Editing a minibinder against a serine acetyltransferase

The starting design was an 83-residue helical minibinder that lay with its second helix across strands and loops of the target, serine acetyltransferase from Gordonibacter pamelaeae. Every structure and binding outcome described here was computed, and none was measured.

Target sequence: MLRKYGLEIPAAATIGGGLYLGHAFNITVNPAAVIGRNCNLHKGVTIGQENRGKRKGAPRIGDRVWIGANSTVVGNVSIGTDVLIAPNSYVNCDVPSHSIVLGSPCKIIPRANATEGYINSRV

Starting binder sequence: DYERILRILEKMQKQQRNQVKREPYDNNYEILIYLDALVAQAEEKELSIDLLERFLQVLKRYGKSKMLKKRIKITEKIIKELQ

Predicted structure:
């Protein structure tokens, strides 16, 4: 159940089970986005579309993705499984599974079990 | 781009030390995730253990969060295993 307080998560978005909203405030998800199971979205996160160019479209996000506060994931990009996105990151590129992502512009650092200790509950 | 990561961590520690309007969830997680990234690079031998230890000493001096202290202890064990 979504709590309305600056949340824009449309019913049209495809979202797997176990979604967790940390401090659910100002979270926006594009209707065309795909989000896998057991993802965590934090305050101020935007999952948005790109209207033009090579990455026109909305993101496809795998399982066990932890997206830190005030981060943006935008465009027709693929985010793998077990990806830890630090707060204040701007992600406009594909991210392999098992990665830590940080910064704006973002850097991708391979890491097995990247979300261990950050995503605690699973369905 | 190791040196840039070091400068970022030092700036974040300054913010935490100054105790600017507690934003514990945002600031703590950013520091923890950067530490996890440095450990990953050290495990792949892309960051020297000596430099990782230098980062830890800076974090120990200024880090006050229970979560950060716990992660520092875990990192110390990892460093022993890497040596």
């Amino acid at each position: 159940m979504l709590r309305k307080y600056g949340l824009e998560i449309p019913a049209a978005a495809t979202i797997g089970g176990g979604l967790y909203l940390g401090h659910a405030f100002n979270i926006t998800v594009n209707p065309a986005a795909v989000i896998g199971r057991n993802c965590n979205l934090h305050k101020g996160v935007t999952i948005g579309q790109e209207n033009r160019g090579k990455r026109k479209g909305a993101p496809r996000i795998g399982d066990r993705v932890w997206i830190g506060a005030n981060s943006t994931v935008v465009g027709n990009v693929s985010i793998g499984t077990d990806v830890l996105i630090a707060p204040n990151s701007y992600v406009n590129c594909d991210v392999p599974s098992h990665s830590i992502v940080l910064g704006s512009p973002c850097k991708i650092i391979p890491r097995a079990n990247a979300t261990e200790g950050y995503i605690n509950s699973r369905v | 781009d190791y040196e840039r990561i070091l400068r970022i961590l030092e700036k974040m520690q300054k913010q935490q030390r100054n105790q600017v309007k507690r934003e514990p969830y945002d600031n703590n997680y950013e520091i923890l995730i950067y530490l996890d990234a440095l450990v990953a690079q050290a495990e792949e031998k892309e960051l020297s253990i000596d430099l990782l230890e230098r980062f830890l000493q800076v974090l120990k001096r200024y880090g006050k969060s229970k979560m950060l202290k716990k992660r520092i202890k875990i990192t110390e064990k990892i460093i022993k295993e890497l040596q």

Along that helix, the binder's Tyr29, Ile33, Tyr34, Ala37 and Gln41 rested on a largely hydrophobic target surface made of Trp66, Leu84, Ala86, Ile100, Leu102, Ile109 and Tyr118. The binder's Asp26 and Glu43 formed salt bridges with target Lys43 and Arg111, respectively, while its Asp36 and Arg71 hydrogen-bonded to target Tyr118. All edits were to the binder.

The first variant, Ala40Asp, replaced a second-helix alanine that grazed target Ile109, Pro110 and Arg111. Compared with the start, it showed a loss of predicted affinity and was set aside. No reliable pose emerged. Aspartate may have been too large or too costly to strip of water here, despite the nearby arginine.

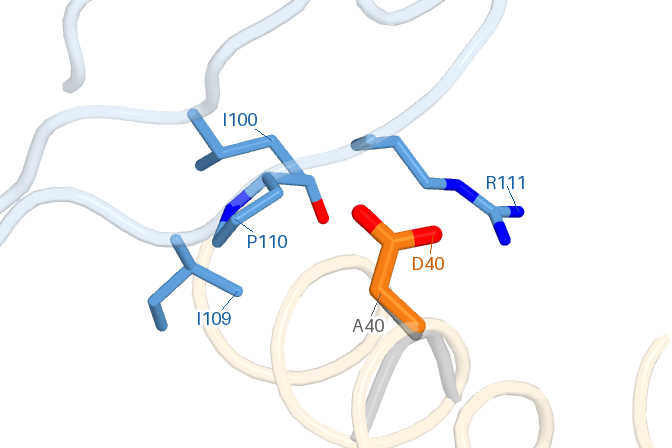
Ala40Asp overlaid on the earlier pose near target Ile109, Pro110 and Arg111, with the old side chain gray, the new one orange and target residues blue. Throughout, dashed lines are the polar contacts of just the one model drawn; the discussion ignores those that don't recur across predictions.

Asn28Glu changed a residue early in the second helix that had no lasting target contact. Predicted binding improved, making this the best design so far. The glutamate made no steady contact either, but binder Asp26 now packed against target Ala69, and binder Glu30 hydrogen-bonded to target Asn88. Glutamate suits the first turn of a helix and may have steadied these neighbours.

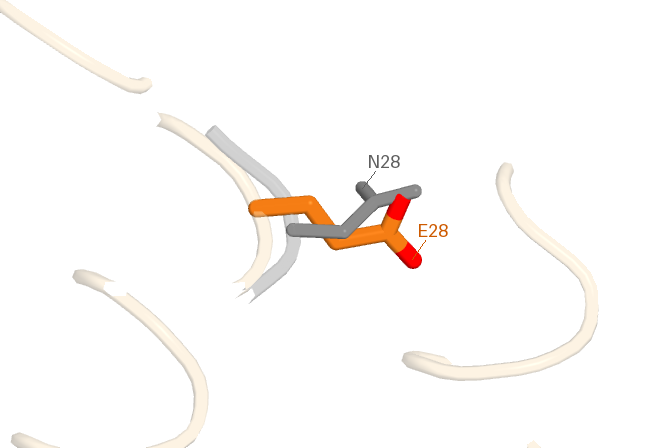
Asn28Glu, with no target residue close enough to draw.

Asp36His+Glu43Trp replaced the hydrogen-bond partner of target Tyr118 and the salt-bridge partner of target Arg111. Bearing these edits, the binder was predicted to bind far less strongly, and both were dropped. It could not be placed with confidence. Trading two well-matched carboxylates for rings probably cost polar contacts and added bulk, though the effects could not be separated.

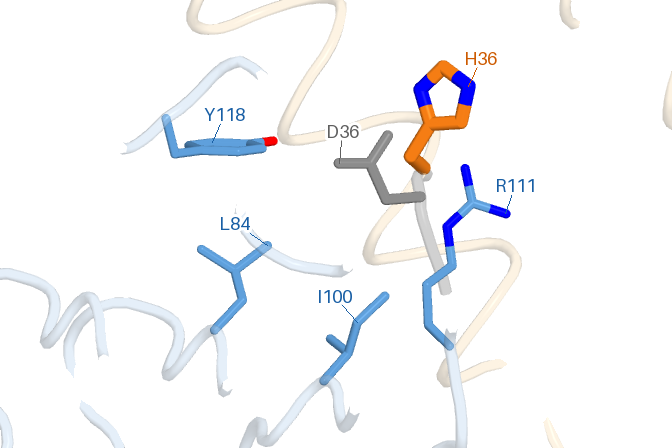
Asp36His overlaid on the earlier pose near target Leu84, Ile100, Arg111 and Tyr118.

Gln13Arg+Tyr29Glu altered a first-helix glutamine without steady target contacts and the tyrosine lying against target Trp66 and Tyr118. The pair badly hurt predicted binding and was discarded. The pose became uncertain. Position 29 was the likelier cause, since a charged glutamate is a poor substitute for a ring among aromatic neighbours.

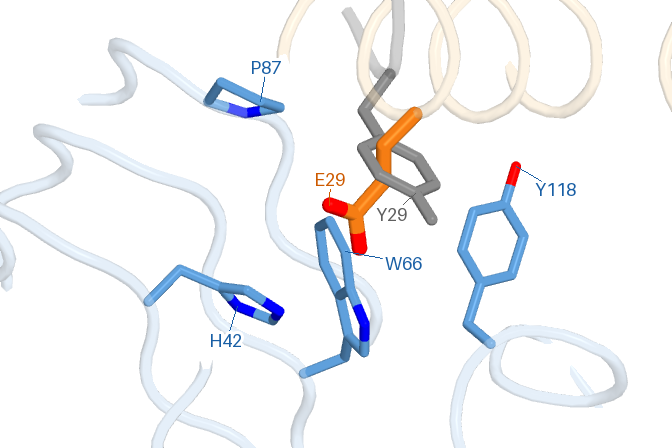
Tyr29Glu overlaid on the earlier pose near target His42, Trp66, Pro87 and Tyr118.

Leu32Tyr+Gln41Asn changed a leucine that brushed target Tyr118 and a glutamine that leaned on target Ile109. When these entered the best design so far, predicted binding weakened, so neither stayed. No dependable arrangement was found. Asparagine is shorter and less suited to helices than glutamine, but the tyrosine could also have contributed.

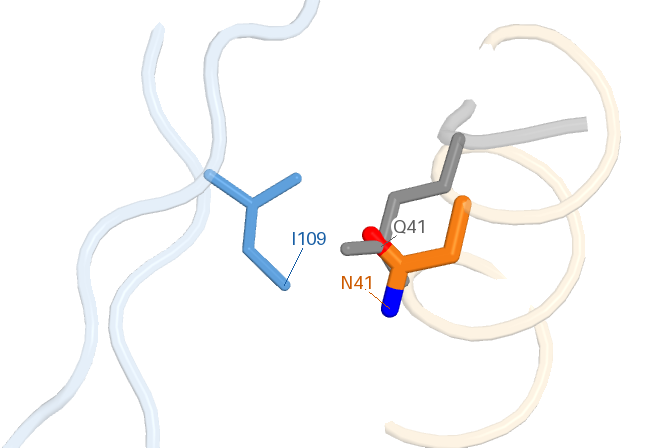
Gln41Asn beside target Ile109.

Ala40Tyr returned to the alanine that now rested against target Arg111. Relative to the best design so far, the binder showed a large loss of predicted affinity, and alanine was retained. The model could not settle on a pose, plausibly because a ring would not fit where a methyl group had sat.

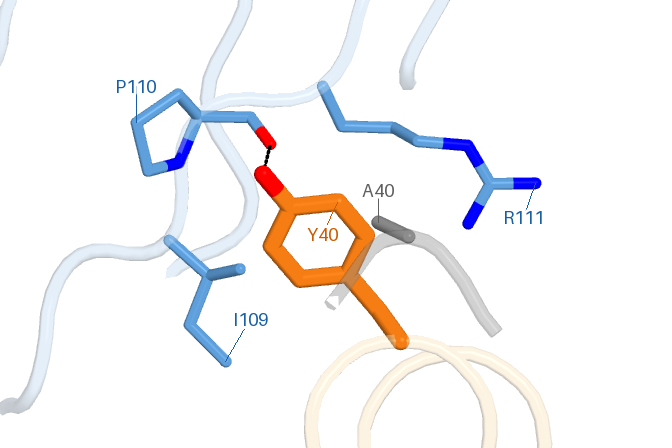
Ala40Tyr near target Ile109, Pro110 and Arg111.

Asp1Ser+Ala37Val changed the binder's first residue, which had no regular target contact, and the alanine against target Ile100. Predicted binding was impaired, and the variant was left behind. Ser1 gained no contact, and Val37 met target Leu102 and Ile109 instead of Ile100. Binder Tyr34 and Gln41 lost their packing on those same two residues, suggesting that the branched valine displaced its neighbours.

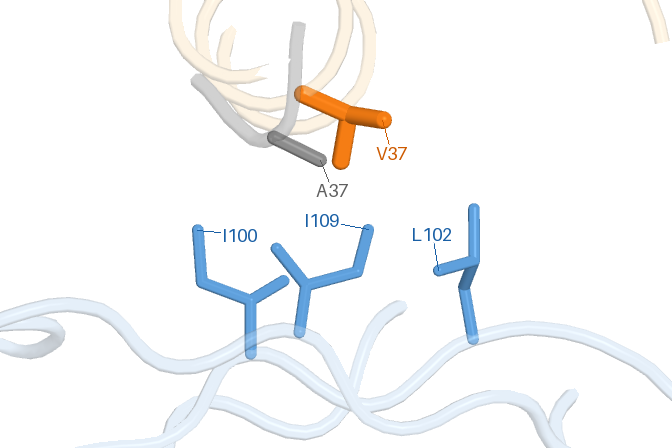
Ala37Val among target Ile100, Leu102 and Ile109.

Tyr29Pro replaced the ring that packed against target Trp66 and Tyr118. With this edit, the binder was expected to bind much less strongly, so tyrosine stayed. Its position on the target was unresolved. Like glutamate, proline lacks a broad aromatic face, which probably mattered, and it may also have distorted the helix.

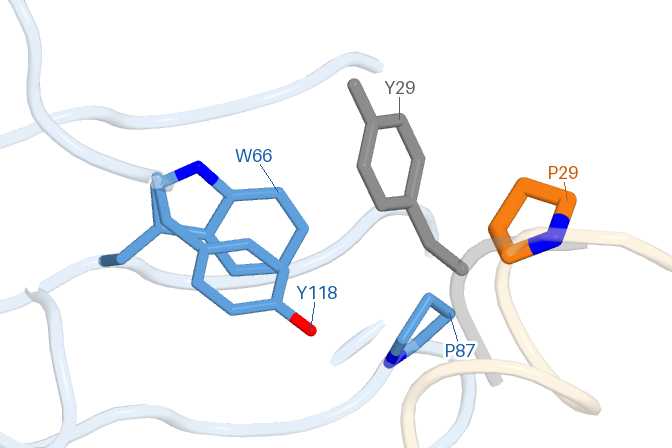
Tyr29Pro overlaid on the earlier pose near target Trp66, Pro87 and Tyr118.

Ile8Lys+Ala42Val altered residues in the first and second helices, neither in steady contact with the target. The change helped predicted binding, and this became the best design so far. Neither new side chain engaged the target, but binder Ala37 added packing against target Leu102. A subtle shift in how the helices sat together might explain this, though neither edit could be credited alone.

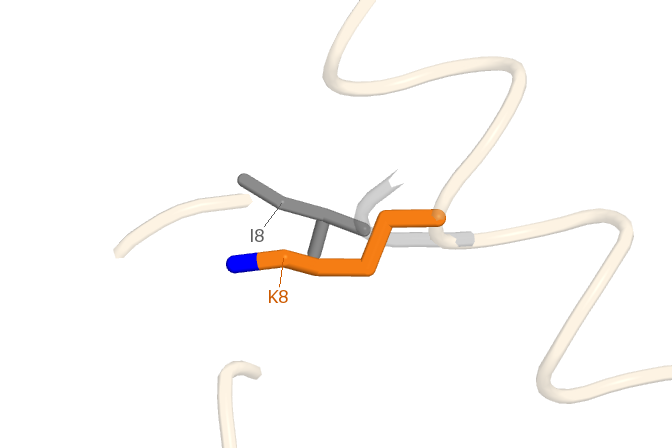
Ile8Lys, with no target residue within drawing range.

Ala37Ile+Glu43Asp changed the alanine against target Ile100 and Leu102 and the glutamate paired with target Arg111. With these introduced, predicted binding was greatly weakened, and both were rejected. No trustworthy pose remained. Isoleucine may have crowded a snug site, while aspartate kept the charge but may have lacked the reach.

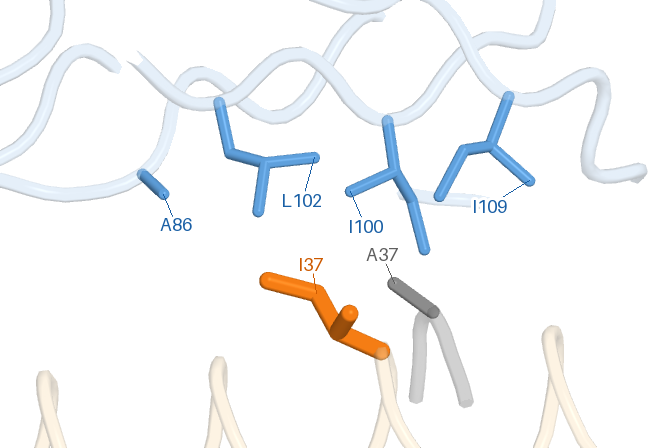
Ala37Ile among target Ala86, Ile100, Leu102 and Ile109.

Ala37Leu+Glu43Arg addressed the same two residues, with their hydrophobic packing and salt bridge. Against the best design so far, this binder showed a steep loss of predicted affinity and was not kept. Its placement was again uncertain. Leucine added bulk at 37, and arginine at 43 would face the like charge of target Arg111; either could have been responsible.

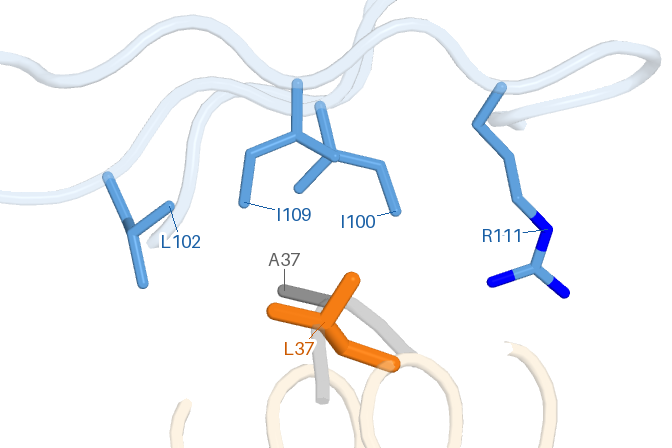
Ala37Leu near target Ile100, Leu102, Ile109 and Arg111.

Glu10Lys reversed a charge in the first helix, at a residue with no persistent target contact. In terms of predicted binding, the variant was impaired, and glutamate stayed. The lysine had no steady partner on the target either, so the contacts did not explain the result.

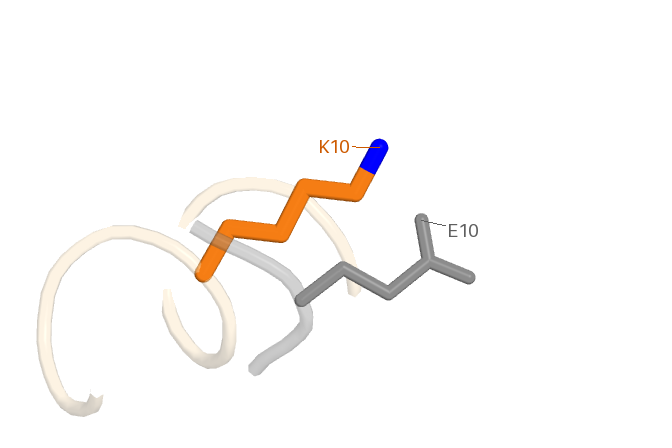
Glu10Lys, with no target residue near enough to show.

Glu23Asp shortened a loop residue that had no stable hold on the target. The edited binder was predicted to bind with about the same strength and was not adopted. Asp23 did form a salt bridge with target Lys43, but ion pairs on exposed loops compete with water and often add little.

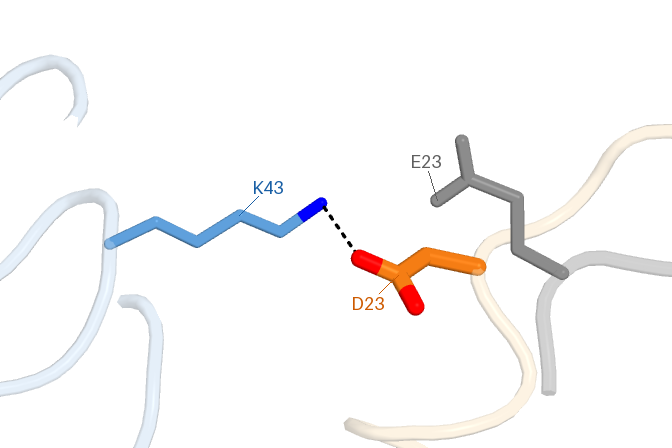
Glu23Asp beside target Lys43, with the old binder overlaid on the new pose.

Ala40Val+Gln41Leu changed the residues resting on target Arg111 and Ile109, respectively. The pair hurt predicted binding and was dropped. Val40 touched both, Leu41 kept the Ile109 contact, and binder Tyr2 and Ile5 reached target Lys107 and Leu102. However, binder Ala37 lost target Ile100 and Leu102, suggesting that the new side chains levered the helix away from its close fit.

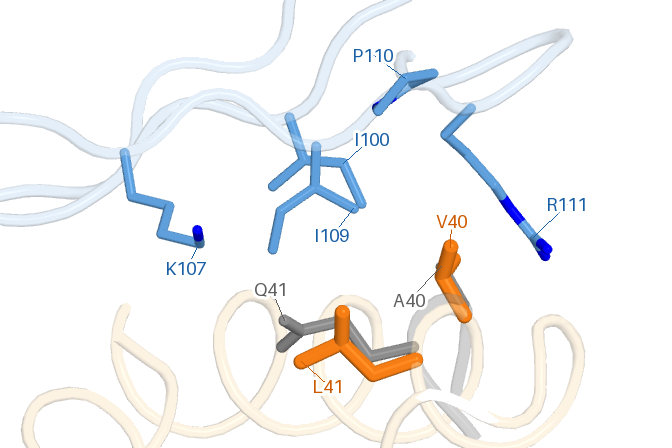
Ala40Val+Gln41Leu near target Ile100, Lys107, Ile109, Pro110 and Arg111.

Leu32Met replaced the leucine that only skimmed target Tyr118. On adding it to the best design so far, predicted binding was essentially unchanged, and leucine was kept. The flexible methionine packed against that tyrosine, but binder Ala37 lost target Leu102, so gain and loss may have cancelled.

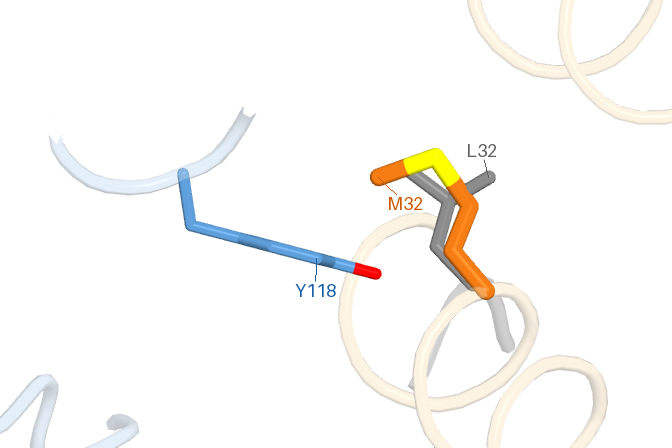
Leu32Met beside target Tyr118.

Arg71Phe replaced the fourth-helix arginine that hydrogen-bonded to target Tyr118. Compared with the best design so far, the binder showed a large gain in predicted affinity and took its place. Phe71 had no steady target contact. Instead, binder Leu32 packed against target Tyr118, Ala37 reached target Ile109, and Asp50 formed a salt bridge with target Lys107. The benefit was probably indirect, perhaps because phenylalanine packed better within the binder and let it seat more closely.

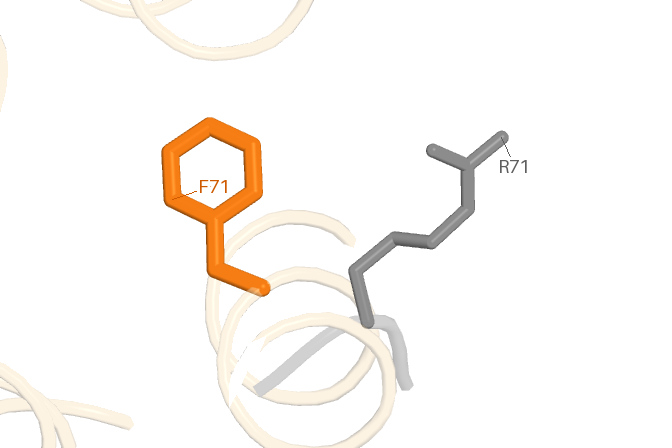
Arg71Phe, with the old binder overlaid on the new pose and no target residue close enough to draw.

Ala40Asp was then tried in this new background, where the alanine still lay against target Arg111. Predicted binding was severely impaired, and the edit was discarded. Asp40 packed against the arginine and formed a salt bridge with it, but binder Leu32 lost target Tyr118, and Ala37 lost target Leu102 and Ile109. As with tyrosine and valine here, anything larger than alanine seemed to disturb the fit.

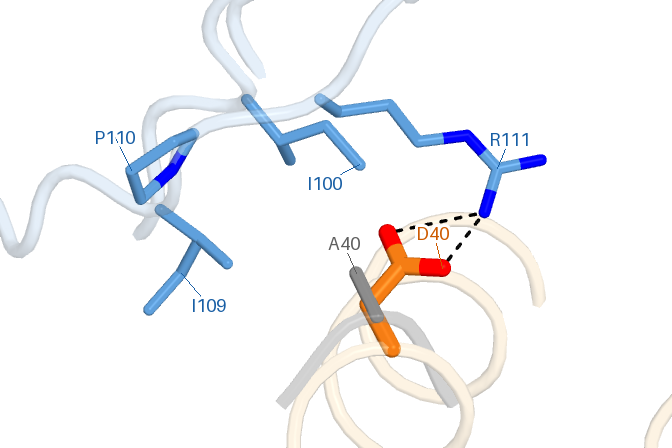
Ala40Asp near target Ile100, Ile109, Pro110 and Arg111.

Leu32Tyr, this time alone, replaced the leucine now packed against target Tyr118. Bearing it, the binder was expected to bind about as strongly, and leucine remained. Tyr32 made only glancing contact, so the position appeared tolerant. This hinted that Gln41Asn had caused the earlier paired loss, although the background differed.

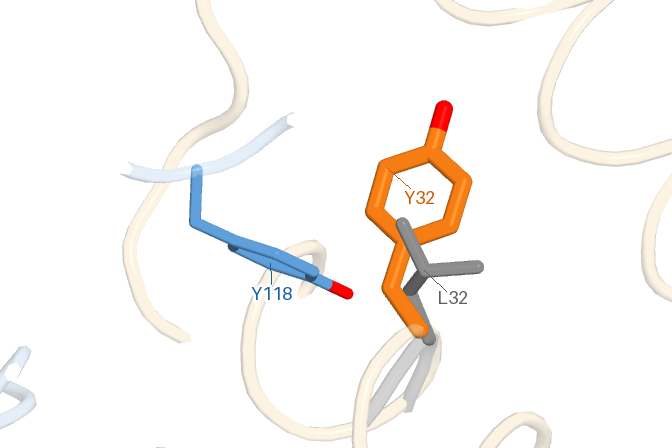
Leu32Tyr beside target Tyr118.

Asn27Asp added a negative charge near the start of the second helix, at a residue without consistent target contact. The change was about neutral for predicted binding and was not carried forward. Asp27 gained no partner. Binder Glu30 packed against target Asn88 and binder Tyr62 hydrogen-bonded to it, but these peripheral contacts apparently added little.

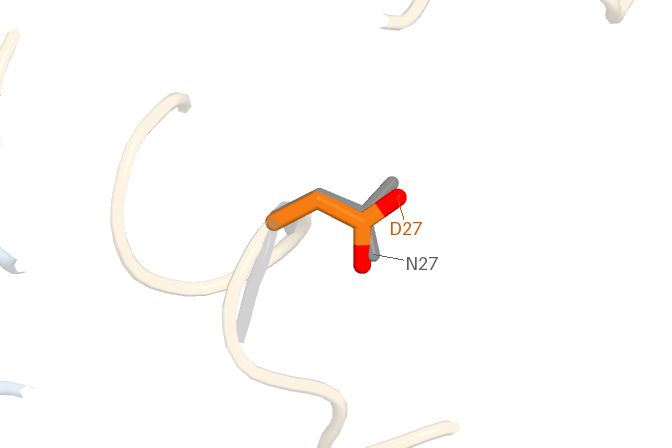
Asn27Asp, with no target residue close enough to appear.

The best design overall carried Ile8Lys+Asn28Glu+Ala42Val+Arg71Phe. It had a confidently modelled interface and was predicted to bind far better than the start, although none of the four new side chains steadily touched the target.

Final binder sequence: DYERILRKLEKMQKQQRNQVKREPYDNEYEILIYLDALVAQVEEKELSIDLLERFLQVLKRYGKSKMLKKFIKITEKIIKELQ

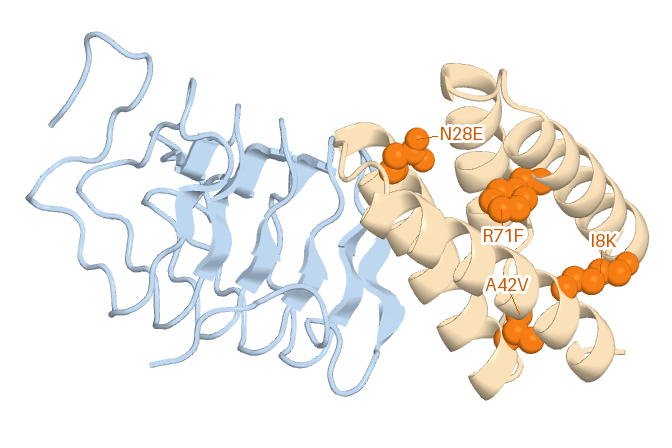
The final complex, with the target pale blue, the binder pale orange and side chains that differ from the start as orange spheres.

For this target, the predictions favor a helix lying close against the hydrophobic strands. In the binder, that means an aromatic ring at 29 against target Trp66 and Tyr118, isoleucine at 33 against target Trp66, Leu84, Ala86 and Tyr118, and small alanines at 37 and 40 near target Ile100, Leu102, Ile109 and Arg111. Binder Tyr34 and Leu51 cover target Leu102, Gln41 covers target Ile109, and position 32 tolerates leucine, methionine or tyrosine.

Around this core, the favored design places acidic residues at 26, 43 and 50 opposite target Lys43, Arg111 and Lys107, and hydrogen-bonds Asp36 to target Tyr118 and Glu30 to target Asn88. Several of these roles rest only on modelled contacts or paired edits. The predictions also favor phenylalanine over arginine at 71, apparently for indirect support. They argue against enlarging 37 or 40, removing the ring at 29, replacing the acids at 36 and 43, or gaining a salt bridge at the expense of close packing.